User: The target is the bacterial UPF0235 protein J4N63_11135: MAQKTQKIRITARLQPRASRDELPGRNDEGTMRARVKAAPADGAANAALLKLLARRLGIAKSKVSLVSGARARNKIVEIEGVTEAVIRKIIRHEGRLK

The starting nanobody, numbered sequentially along its chain, is: EVQLLESGGGEVQPGGSLRLSCAASGFTVGSYLMSWYRQAPGKQREWVSVIWSDGDTLYAESVKGRFTISRDNAKNTLYLQMSSLRAEDTAVYYCVRSPYPFFINPNGKNSYWGQGTLVTVKP

Predicted starting complex, target first:
Amino acid sequence: MAQKTQKIRITARLQPRASRDELPGRNDEGTMRARVKAAPADGAANAALLKLLARRLGIAKSKVSLVSGARARNKIVEIEGVTEAVIRKIIRHEGRLK
Amino acid sequence: EVQLLESGGGEVQPGGSLRLSCAASGFTVGSYLMSWYRQAPGKQREWVSVIWSDGDTLYAESVKGRFTISRDNAKNTLYLQMSSLRAEDTAVYYCVRSPYPFFINPNGKNSYWGQGTLVTVKP
């Protein structure tokens, strides 16, 4: 039996060609930063972003999709199957040095 | 004190154009993620467009190609230029500063909202 699922949209800023795949946190503007090793070519970096988010949230890749920004650094990503509280826990404000 | 004041709404014929303005005070509009939302009668709030501090923009699919978000940092004002208006664009339009949380769904708990400006596109 299918259940109604909650869909949540977040902003993300993607840096391709990074040294590793990682989610450093939210910047001062509140946008989640994401770094991926994949090249910036259409599809590769975006796919890496979605895979990284699905892994960090512990959900199927099919529950994470790109809503807007396929050709842009800033993106809107849609996530199913987790709450805002869970997302907020895993995507924290970036640390600031003293 | 943070304040957002929308203006420029009104009645328009289908296919017409309007420019909405949002005068901001208490902060610098170019330093924050700024958004437009809208709420049609009996419907939930709907994200329309967003502009980042670096000037990048994104649009809801329903308005892409018809609406343009912009800002004038010297006037500390956010704009939404609307063209090719349709009956389904009838709504109260809200200017929103959404620095926290980074969610762009309607439940922007720590966001600052204007009072809204009504846009009516005649049937």

Reply: All structures and outcomes here come from computation, not from experimental measurement.

User: What happens when the binder takes Trp52 to Phe, Asp54 to Glu and Phe102 to Leu?

Reply: In CDR2, Trp52 rests on target Thr11 and Asn74 and hydrogen-bonds to Thr31, while Asp54 pairs with target Arg13. In CDR3, Phe102 contacts target Ile10, Arg26, Gly30, Ile87 and Ile91, with a backbone bond to Thr11.

The mutant is predicted to bind better and becomes the incumbent, the design that further mutations build on. Phe52 loses the bond to target Thr31, and Glu54 keeps the salt bridge and adds a bond to target Asn74, though it lies near the like-charged Glu29. Leu102 keeps the backbone bond and nestles against target Ile10, Met32 and Ile91. No single mutation can be credited.

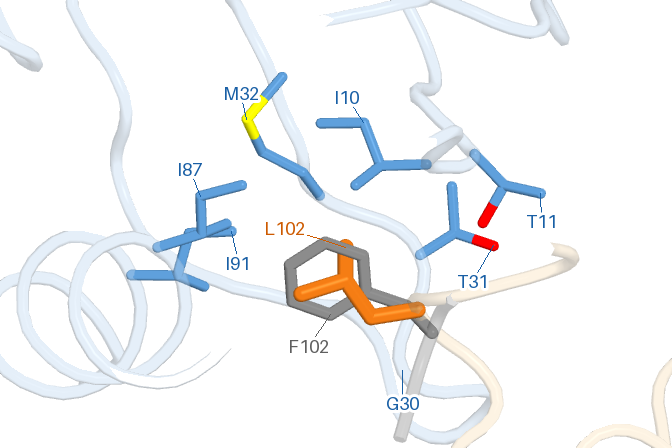
Phe102 to Leu, with the old side chain gray, the new one orange, and target residues including Ile10, Met32 and Ile91 blue. Only one of the repeated predictions is pictured each time, with dashes for its possible hydrogen bonds; only those that persist from model to model count as bonds in the text.

User: Binder Tyr100 only grazes target Arg88. What does Tyr100 to Glu do?

Reply: Predicted affinity hardly changes, so the incumbent stays. Glu100 forms salt bridges with target Arg26 and Arg88. Losses elsewhere may offset them: binder Ser53 gives up a hydrogen bond to target Glu29, and binder Asp56 a salt bridge to target Arg13.

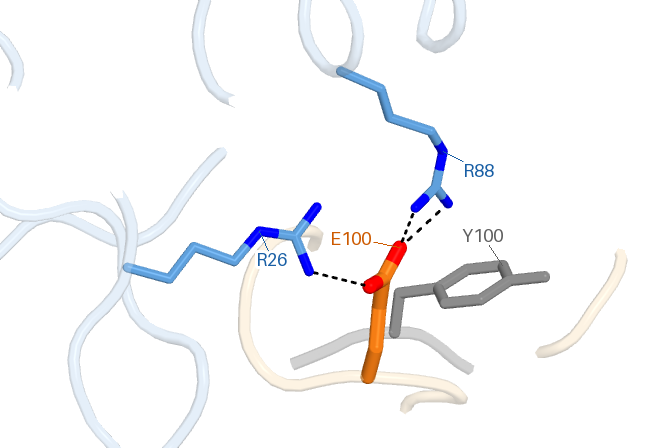
Tyr100 to Glu, with target Arg26 and Arg88.

User: What about Phe52 to Gln, replacing the ring that lies against target Thr11 and Asn74?

Reply: It is predicted to bind far worse. No reliable bound arrangement emerges, so new contacts cannot be described. A flexible, polar amide probably cannot replace the ring's broad packing surface.

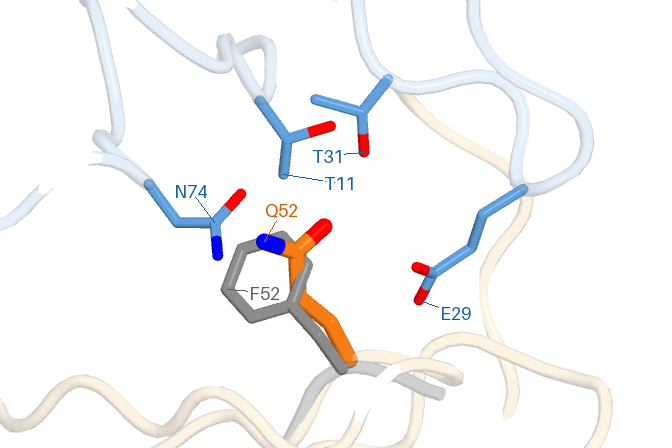
Phe52 to Gln, laid onto the earlier design's pose, with target Thr11 and Asn74.

User: And Tyr100 to Asp, at the position that brushes target Arg88?

Reply: Predicted affinity increases, and this mutant becomes the incumbent. Asp100 bridges to target Arg26 and Arg88, and binder Leu102 gains contact with that same Arg26. A carboxylate plausibly suits these positive charges. Glutamate makes the same bridges without a gain, however, so the contacts do not fully explain the shorter acid's advantage.

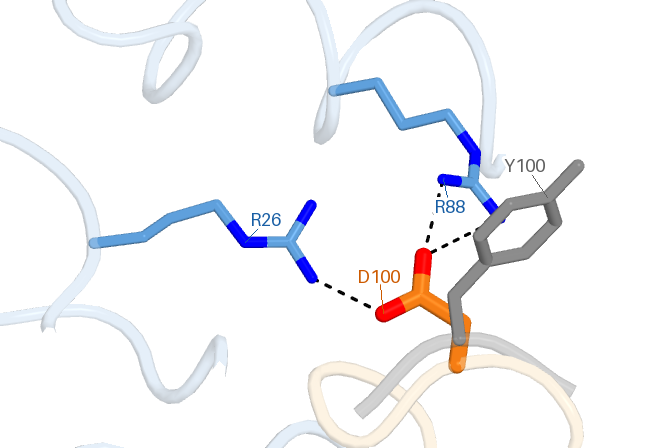
Tyr100 to Asp, with target Arg26 and Arg88.

User: How do Asp56 to Glu, Leu58 to Asn and Gly108 to Ser fare together?

Reply: Asp56 hydrogen-bonds to target Asn74, Leu58 covers target Ser68, Asn74, Lys75 and Ile76, and Gly108 has no lasting contact. The mutant comes out behind in the prediction. Glu56 adds contact with target Ala72 and bonds to the backbone of Arg73 and Asn74, while Ser108 skims target Glu84. Asn58 bonds to the target's Asn74 backbone but packs only against Ile76, so lost packing may outweigh the new bonds.

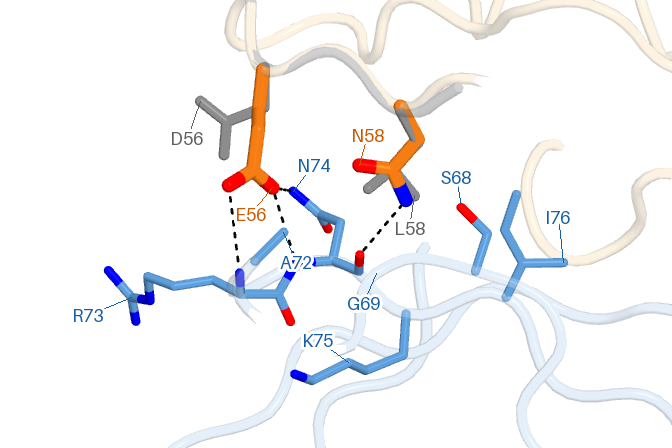
Leu58 to Asn and Asp56 to Glu, with target Ser68, Ala72, Asn74 and Ile76.

User: Binder Phe103 sits among target Ile8, Ile10, Glu84, Ile87 and Arg88. What follows from Phe103 to Lys?

Reply: The mutation is predicted to impair binding. Lys103 makes a salt bridge with target Glu84 but loses the ring's packing. One charge pair seems a poor trade for covering a hydrophobic patch of isoleucines.

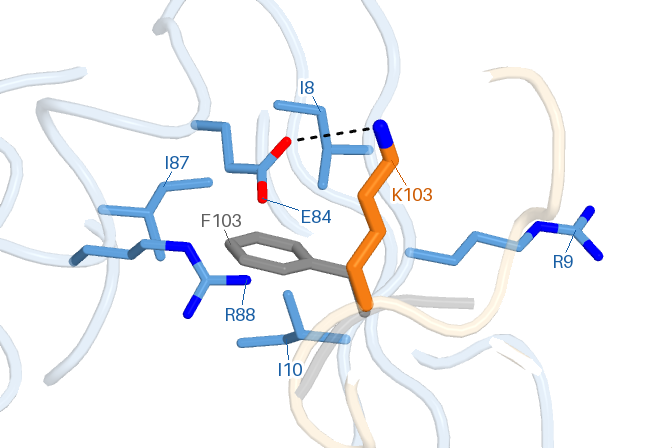
Phe103 to Lys, with target Ile8, Ile10, Glu84 and Ile87.

User: Suppose Asp56 to Glu and Leu58 to Asn come with Ile104 to Leu?

Reply: Asp56 and Leu58 meet the target around Asn74, while Ile104 touches target Thr11 and Ile76 and pairs its backbone with Arg9. Predicted affinity decreases. Glu56 and Asn58 both bond to the target's Asn74 backbone, but Asn58 again packs less than leucine, and Leu104 loses target Thr11. The pair shared with the earlier triple mutant is the likely cause.

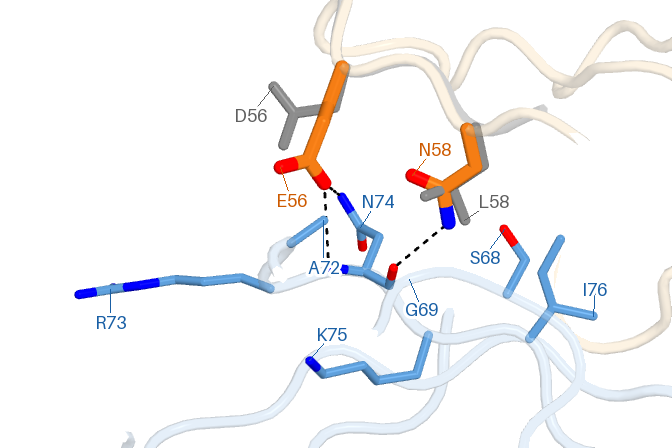
Leu58 to Asn and Asp56 to Glu, with target Ser68, Asn74, Lys75 and Ile76.

User: What about Phe52 to His, Ser53 to His and Asp56 to His?

Reply: Phe52 lies on target Thr11 and Asn74, Ser53 scarcely reaches target Glu29, and Asp56 bonds to target Asn74. This mutant comes out far behind in the prediction. The histidines touch target Thr11, Glu29 and Asn74 respectively, but the hydrogen bond from position 56 disappears and binder Pro101 leaves target Gly30. A smaller, more polar ring at 52 may contribute, though the effects cannot be separated.

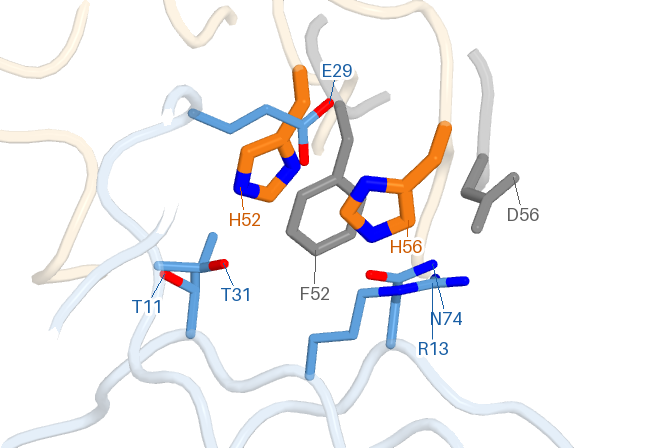
Phe52 to His and Asp56 to His, with target Thr11, Glu29 and Asn74.

User: And Phe52 to Ser with Glu54 to Thr and Asn105 to Phe?

Reply: Beside Phe52's site on target Thr11 and Asn74, Glu54 engages target Arg13, Glu29 and Asn74. Asn105 hydrogen-bonds to target Glu84. The combination is predicted to diminish binding greatly. Ser52 makes no stable contact, Thr54 merely rests against target Asn74, and Phe105 touches target Glu84 without the bond. Losing both the ring at 52 and the salt bridge probably undermines CDR2's hold.

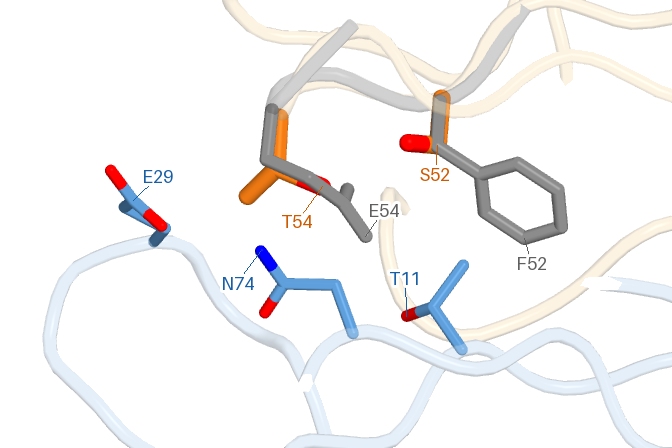
Glu54 to Thr and Phe52 to Ser, with the old binder laid onto the new pose beside target Thr11, Glu29 and Asn74.

User: What does Leu58 to Asn do alone, given that leucine spans target Ser68, Asn74, Lys75 and Ile76?

Reply: It is predicted to bind worse. Asn58 still touches target Ser68 and Ile76 and hydrogen-bonds to Ser68 and the Asn74 backbone, but no longer packs against Asn74 or Lys75. Polar groups must shed water to form such bonds, which may leave too little benefit to replace leucine's nonpolar contact.

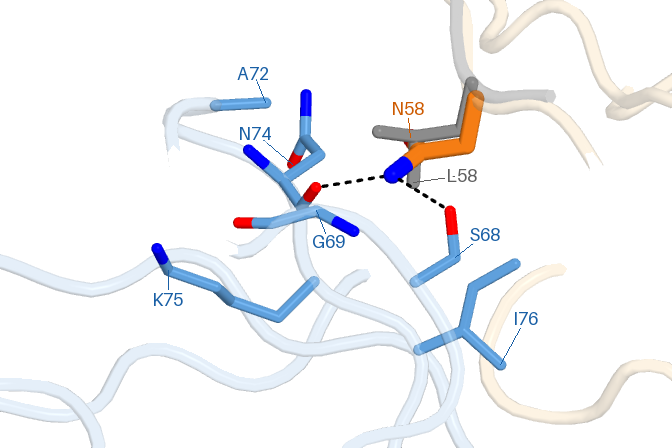
Leu58 to Asn, with target Ser68, Asn74, Lys75 and Ile76.

User: And Asp56 to Glu alone, where aspartate bonds to target Asn74?

Reply: The prediction is about level, and the incumbent keeps Asp56. Glu56 retains that bond, reaches target Ala72 and bonds to the backbone of Arg73 and Asn74, without evident benefit. This points to Asn58 as the main liability in the triple mutants containing both.

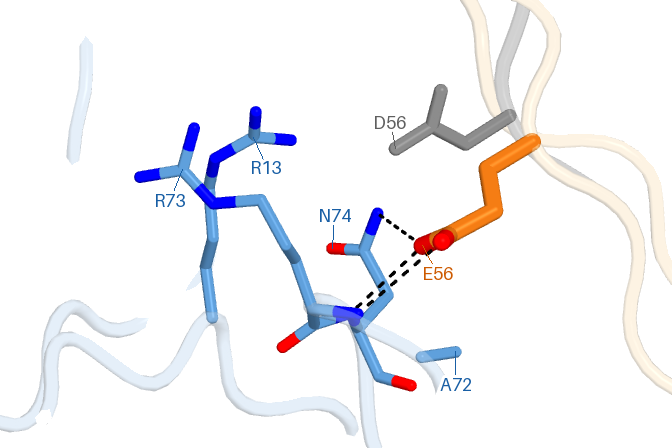
Asp56 to Glu, with target Ala72, Arg73 and Asn74.

User: How about Ser53 to Gly, Phe103 to His and Ile104 to Leu?

Reply: Ser53 grazes target Glu29, Phe103 covers the target's isoleucine patch, and Ile104 meets target Arg9, Thr11 and Ile76. Together the mutations are predicted to impair binding. Gly53 bonds through its backbone to target Glu29, but His103 only brushes target Arg88. Leu104 still packs, yet its backbone bond to target Arg9 goes, as do those from binder Pro101 and Leu102 to target Thr11. This suggests that CDR3 loosens from the target's strand.

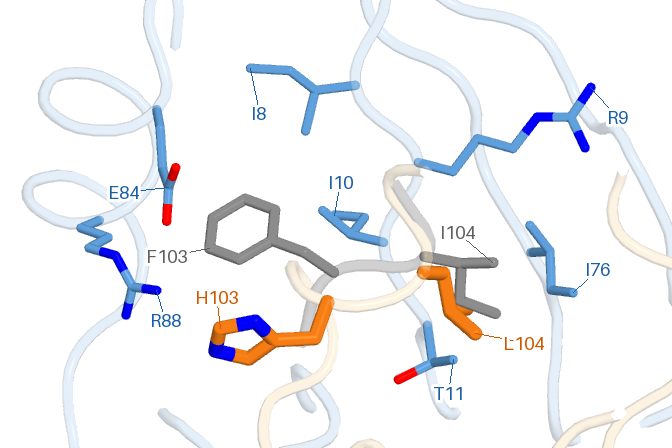
Phe103 to His and Ile104 to Leu, with target Arg9, Thr11, Ile76 and Arg88.

User: Ile104 touches target Thr11 and Ile76 and shares a backbone bond with Arg9. What does Ile104 to Leu do by itself?

Reply: Predicted affinity is essentially unchanged, so Ile104 stays. Leu104 preserves all those contacts, suggesting that either branched hydrophobic side chain fits.

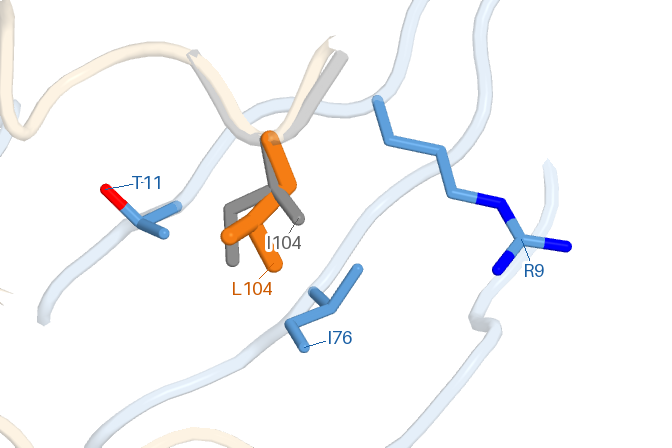
Ile104 to Leu, with target Arg9, Thr11 and Ile76.

User: What comes of Phe52 to His, Leu58 to Phe and Leu102 to Tyr?

Reply: Phe52 contacts target Thr11 and Asn74, Leu58 the target surface around Ile76, and Leu102 target Ile10, Arg26 and Ile91, plus the Thr11 backbone. Predicted affinity decreases sharply, and the binder cannot be placed with confidence. Added polarity at 52 or crowding by the larger rings could be responsible, but there are no contacts to judge by.

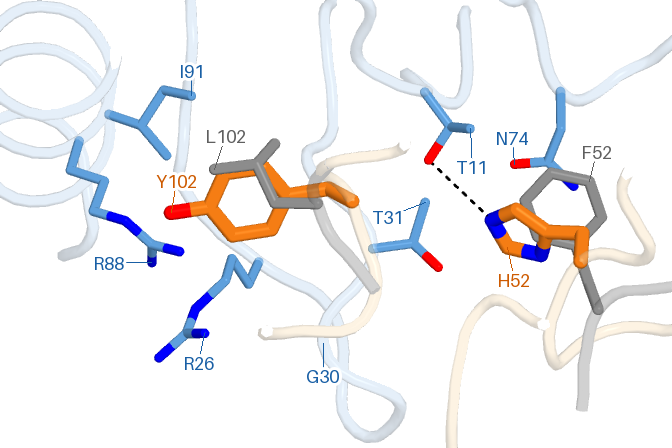
Leu102 to Tyr and Phe52 to His, with target Thr11, Arg26, Asn74 and Ile91.

User: Binder Pro101 leans on target Glu29 and Gly30, and its backbone bonds to Thr11. What about Pro101 to Gln?

Reply: It is predicted to bind about equally well and is not carried forward. Gln101 makes the same contacts, so proline's rigid ring appears dispensable.

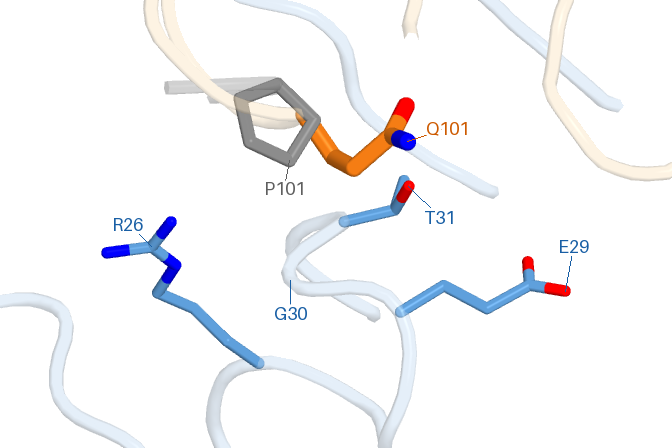
Pro101 to Gln, with target Glu29 and Gly30.

User: And Phe52 to Thr, Asp100 to Trp and Phe103 to Glu?

Reply: Phe52 sits on target Thr11 and Asn74, Asp100 pairs with target Arg26 and Arg88, and Phe103 covers the target's isoleucines near Glu84. The mutant is predicted to bind far worse, with no dependable model of the complex. It removes both phenyl rings and the arginines' partner, and could put an acid beside target Glu84, any of which might contribute.

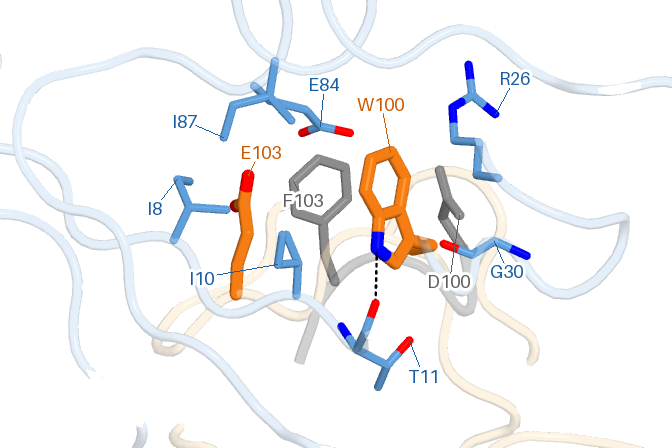
Asp100 to Trp and Phe103 to Glu, with target Ile10, Arg26, Glu84 and Ile87.

User: How does Phe52 to Leu fare at the ring's site on target Thr11 and Asn74?

Reply: It comes out far behind in the prediction. Leu52 keeps target Asn74 but loses Thr11, and binder Glu54 no longer bonds to target Asn74. Hydrophobicity alone seems insufficient here, and a broad, flat face probably matters too.

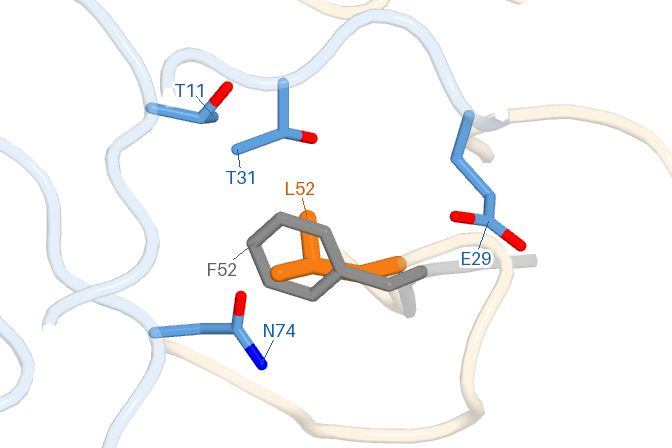
Phe52 to Leu, with target Thr11 and Asn74.

User: What if Phe52 to Trp and Glu54 to Asp restore the starting residues, alongside Ile104 to Leu?

Reply: Phe52 touches target Thr11 and Asn74, Glu54 target Arg13, Glu29 and Asn74, and Ile104 target Arg9, Thr11 and Ile76. The prediction is roughly a tie, leaving the incumbent in place. Trp52 adds contact with target Glu29 and a bond to Thr31, Asp54 keeps the bridge to target Arg13, and Leu104 holds target Arg9 and Ile76. Either pairing of large ring and acid appears to serve.

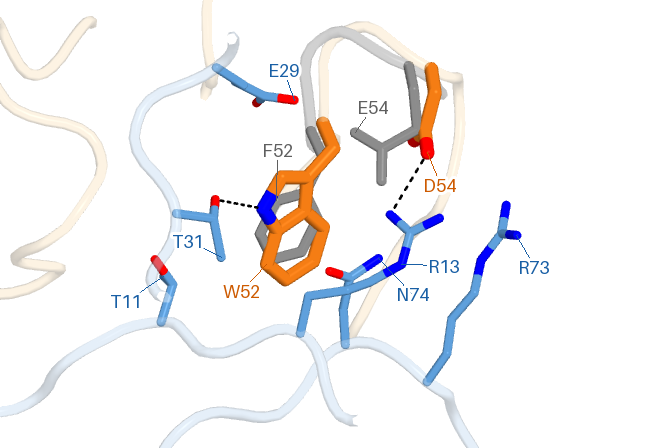
Phe52 to Trp and Glu54 to Asp, with target Thr11, Arg13, Thr31 and Asn74.

User: What about Tyr59 to Asp, Leu102 to Phe and Phe103 to Ser?

Reply: Tyr59's backbone bonds to target Ser68, Leu102 lies against target Ile10, Arg26 and Ile91, and Phe103 occupies the adjoining isoleucine patch. The set is predicted to diminish binding. Asp59 keeps the backbone bond, and Phe102 contacts target Ile10, Met32, Ile87, Arg88 and Ile91. Ser103 bonds to target Glu84 and the Arg9 backbone. Lost packing at 103 is a plausible cause, as with lysine, though it is not isolated here.

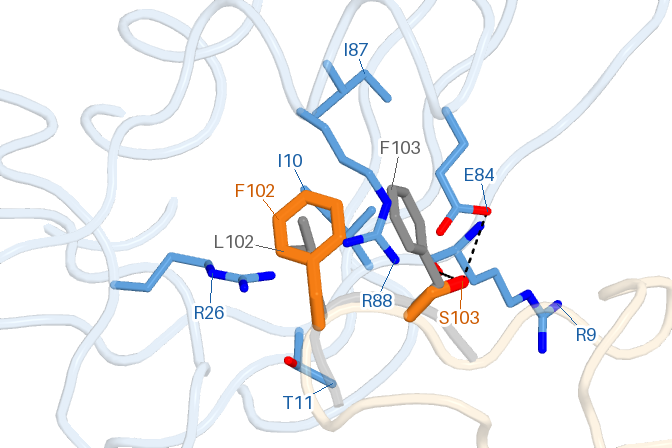
Leu102 to Phe and Phe103 to Ser, with target Ile10, Glu84, Ile87 and Arg88.

User: Which design is best overall?

Reply: The incumbent carrying Trp52 to Phe, Asp54 to Glu, Tyr100 to Asp and Phe102 to Leu. It is predicted to bind far better than the starting nanobody, with moderate confidence in the modelled interface.

Its sequence is: EVQLLESGGGEVQPGGSLRLSCAASGFTVGSYLMSWYRQAPGKQREWVSVIFSEGDTLYAESVKGRFTISRDNAKNTLYLQMSSLRAEDTAVYYCVRSPDPLFINPNGKNSYWGQGTLVTVKP

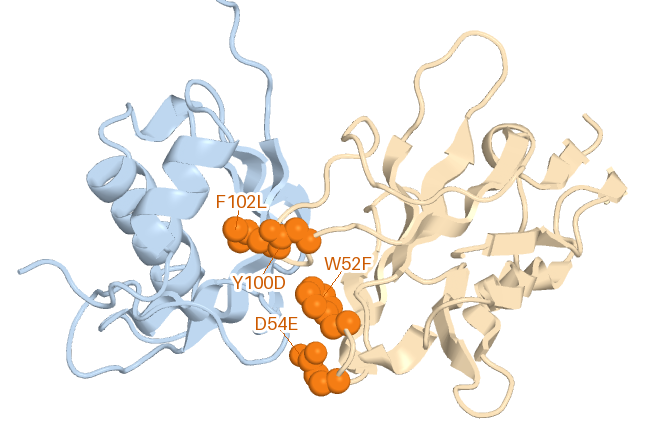
The whole final complex, with the target pale blue, the binder pale orange and side chains that differ from the start as orange spheres.

User: What does this target want from a binder?

Reply: The predictions favor a CDR3 whose backbone pairs with target Arg9 and Thr11 while its side chains cover the neighboring hydrophobic surface. That means Phe at binder position 103 and Ile or Leu at 104. Leu fits at 102, although its contribution is never isolated. At 100 they favor Asp, facing target Arg26 and Arg88, whereas Glu brings no gain.

In CDR2, they favor Phe or Trp at 52 against target Thr11 and Asn74, an acid at 54 for target Arg13, and Leu at 58 over target Lys75 and Ile76. The binder tolerates Glu at 56 and Gln at 101.

Above all, the predictions argue against a smaller or polar replacement for the ring at 52. They also disfavor trading the packing at 58 or 103 for polar side chains, even ones that add hydrogen bonds or a salt bridge.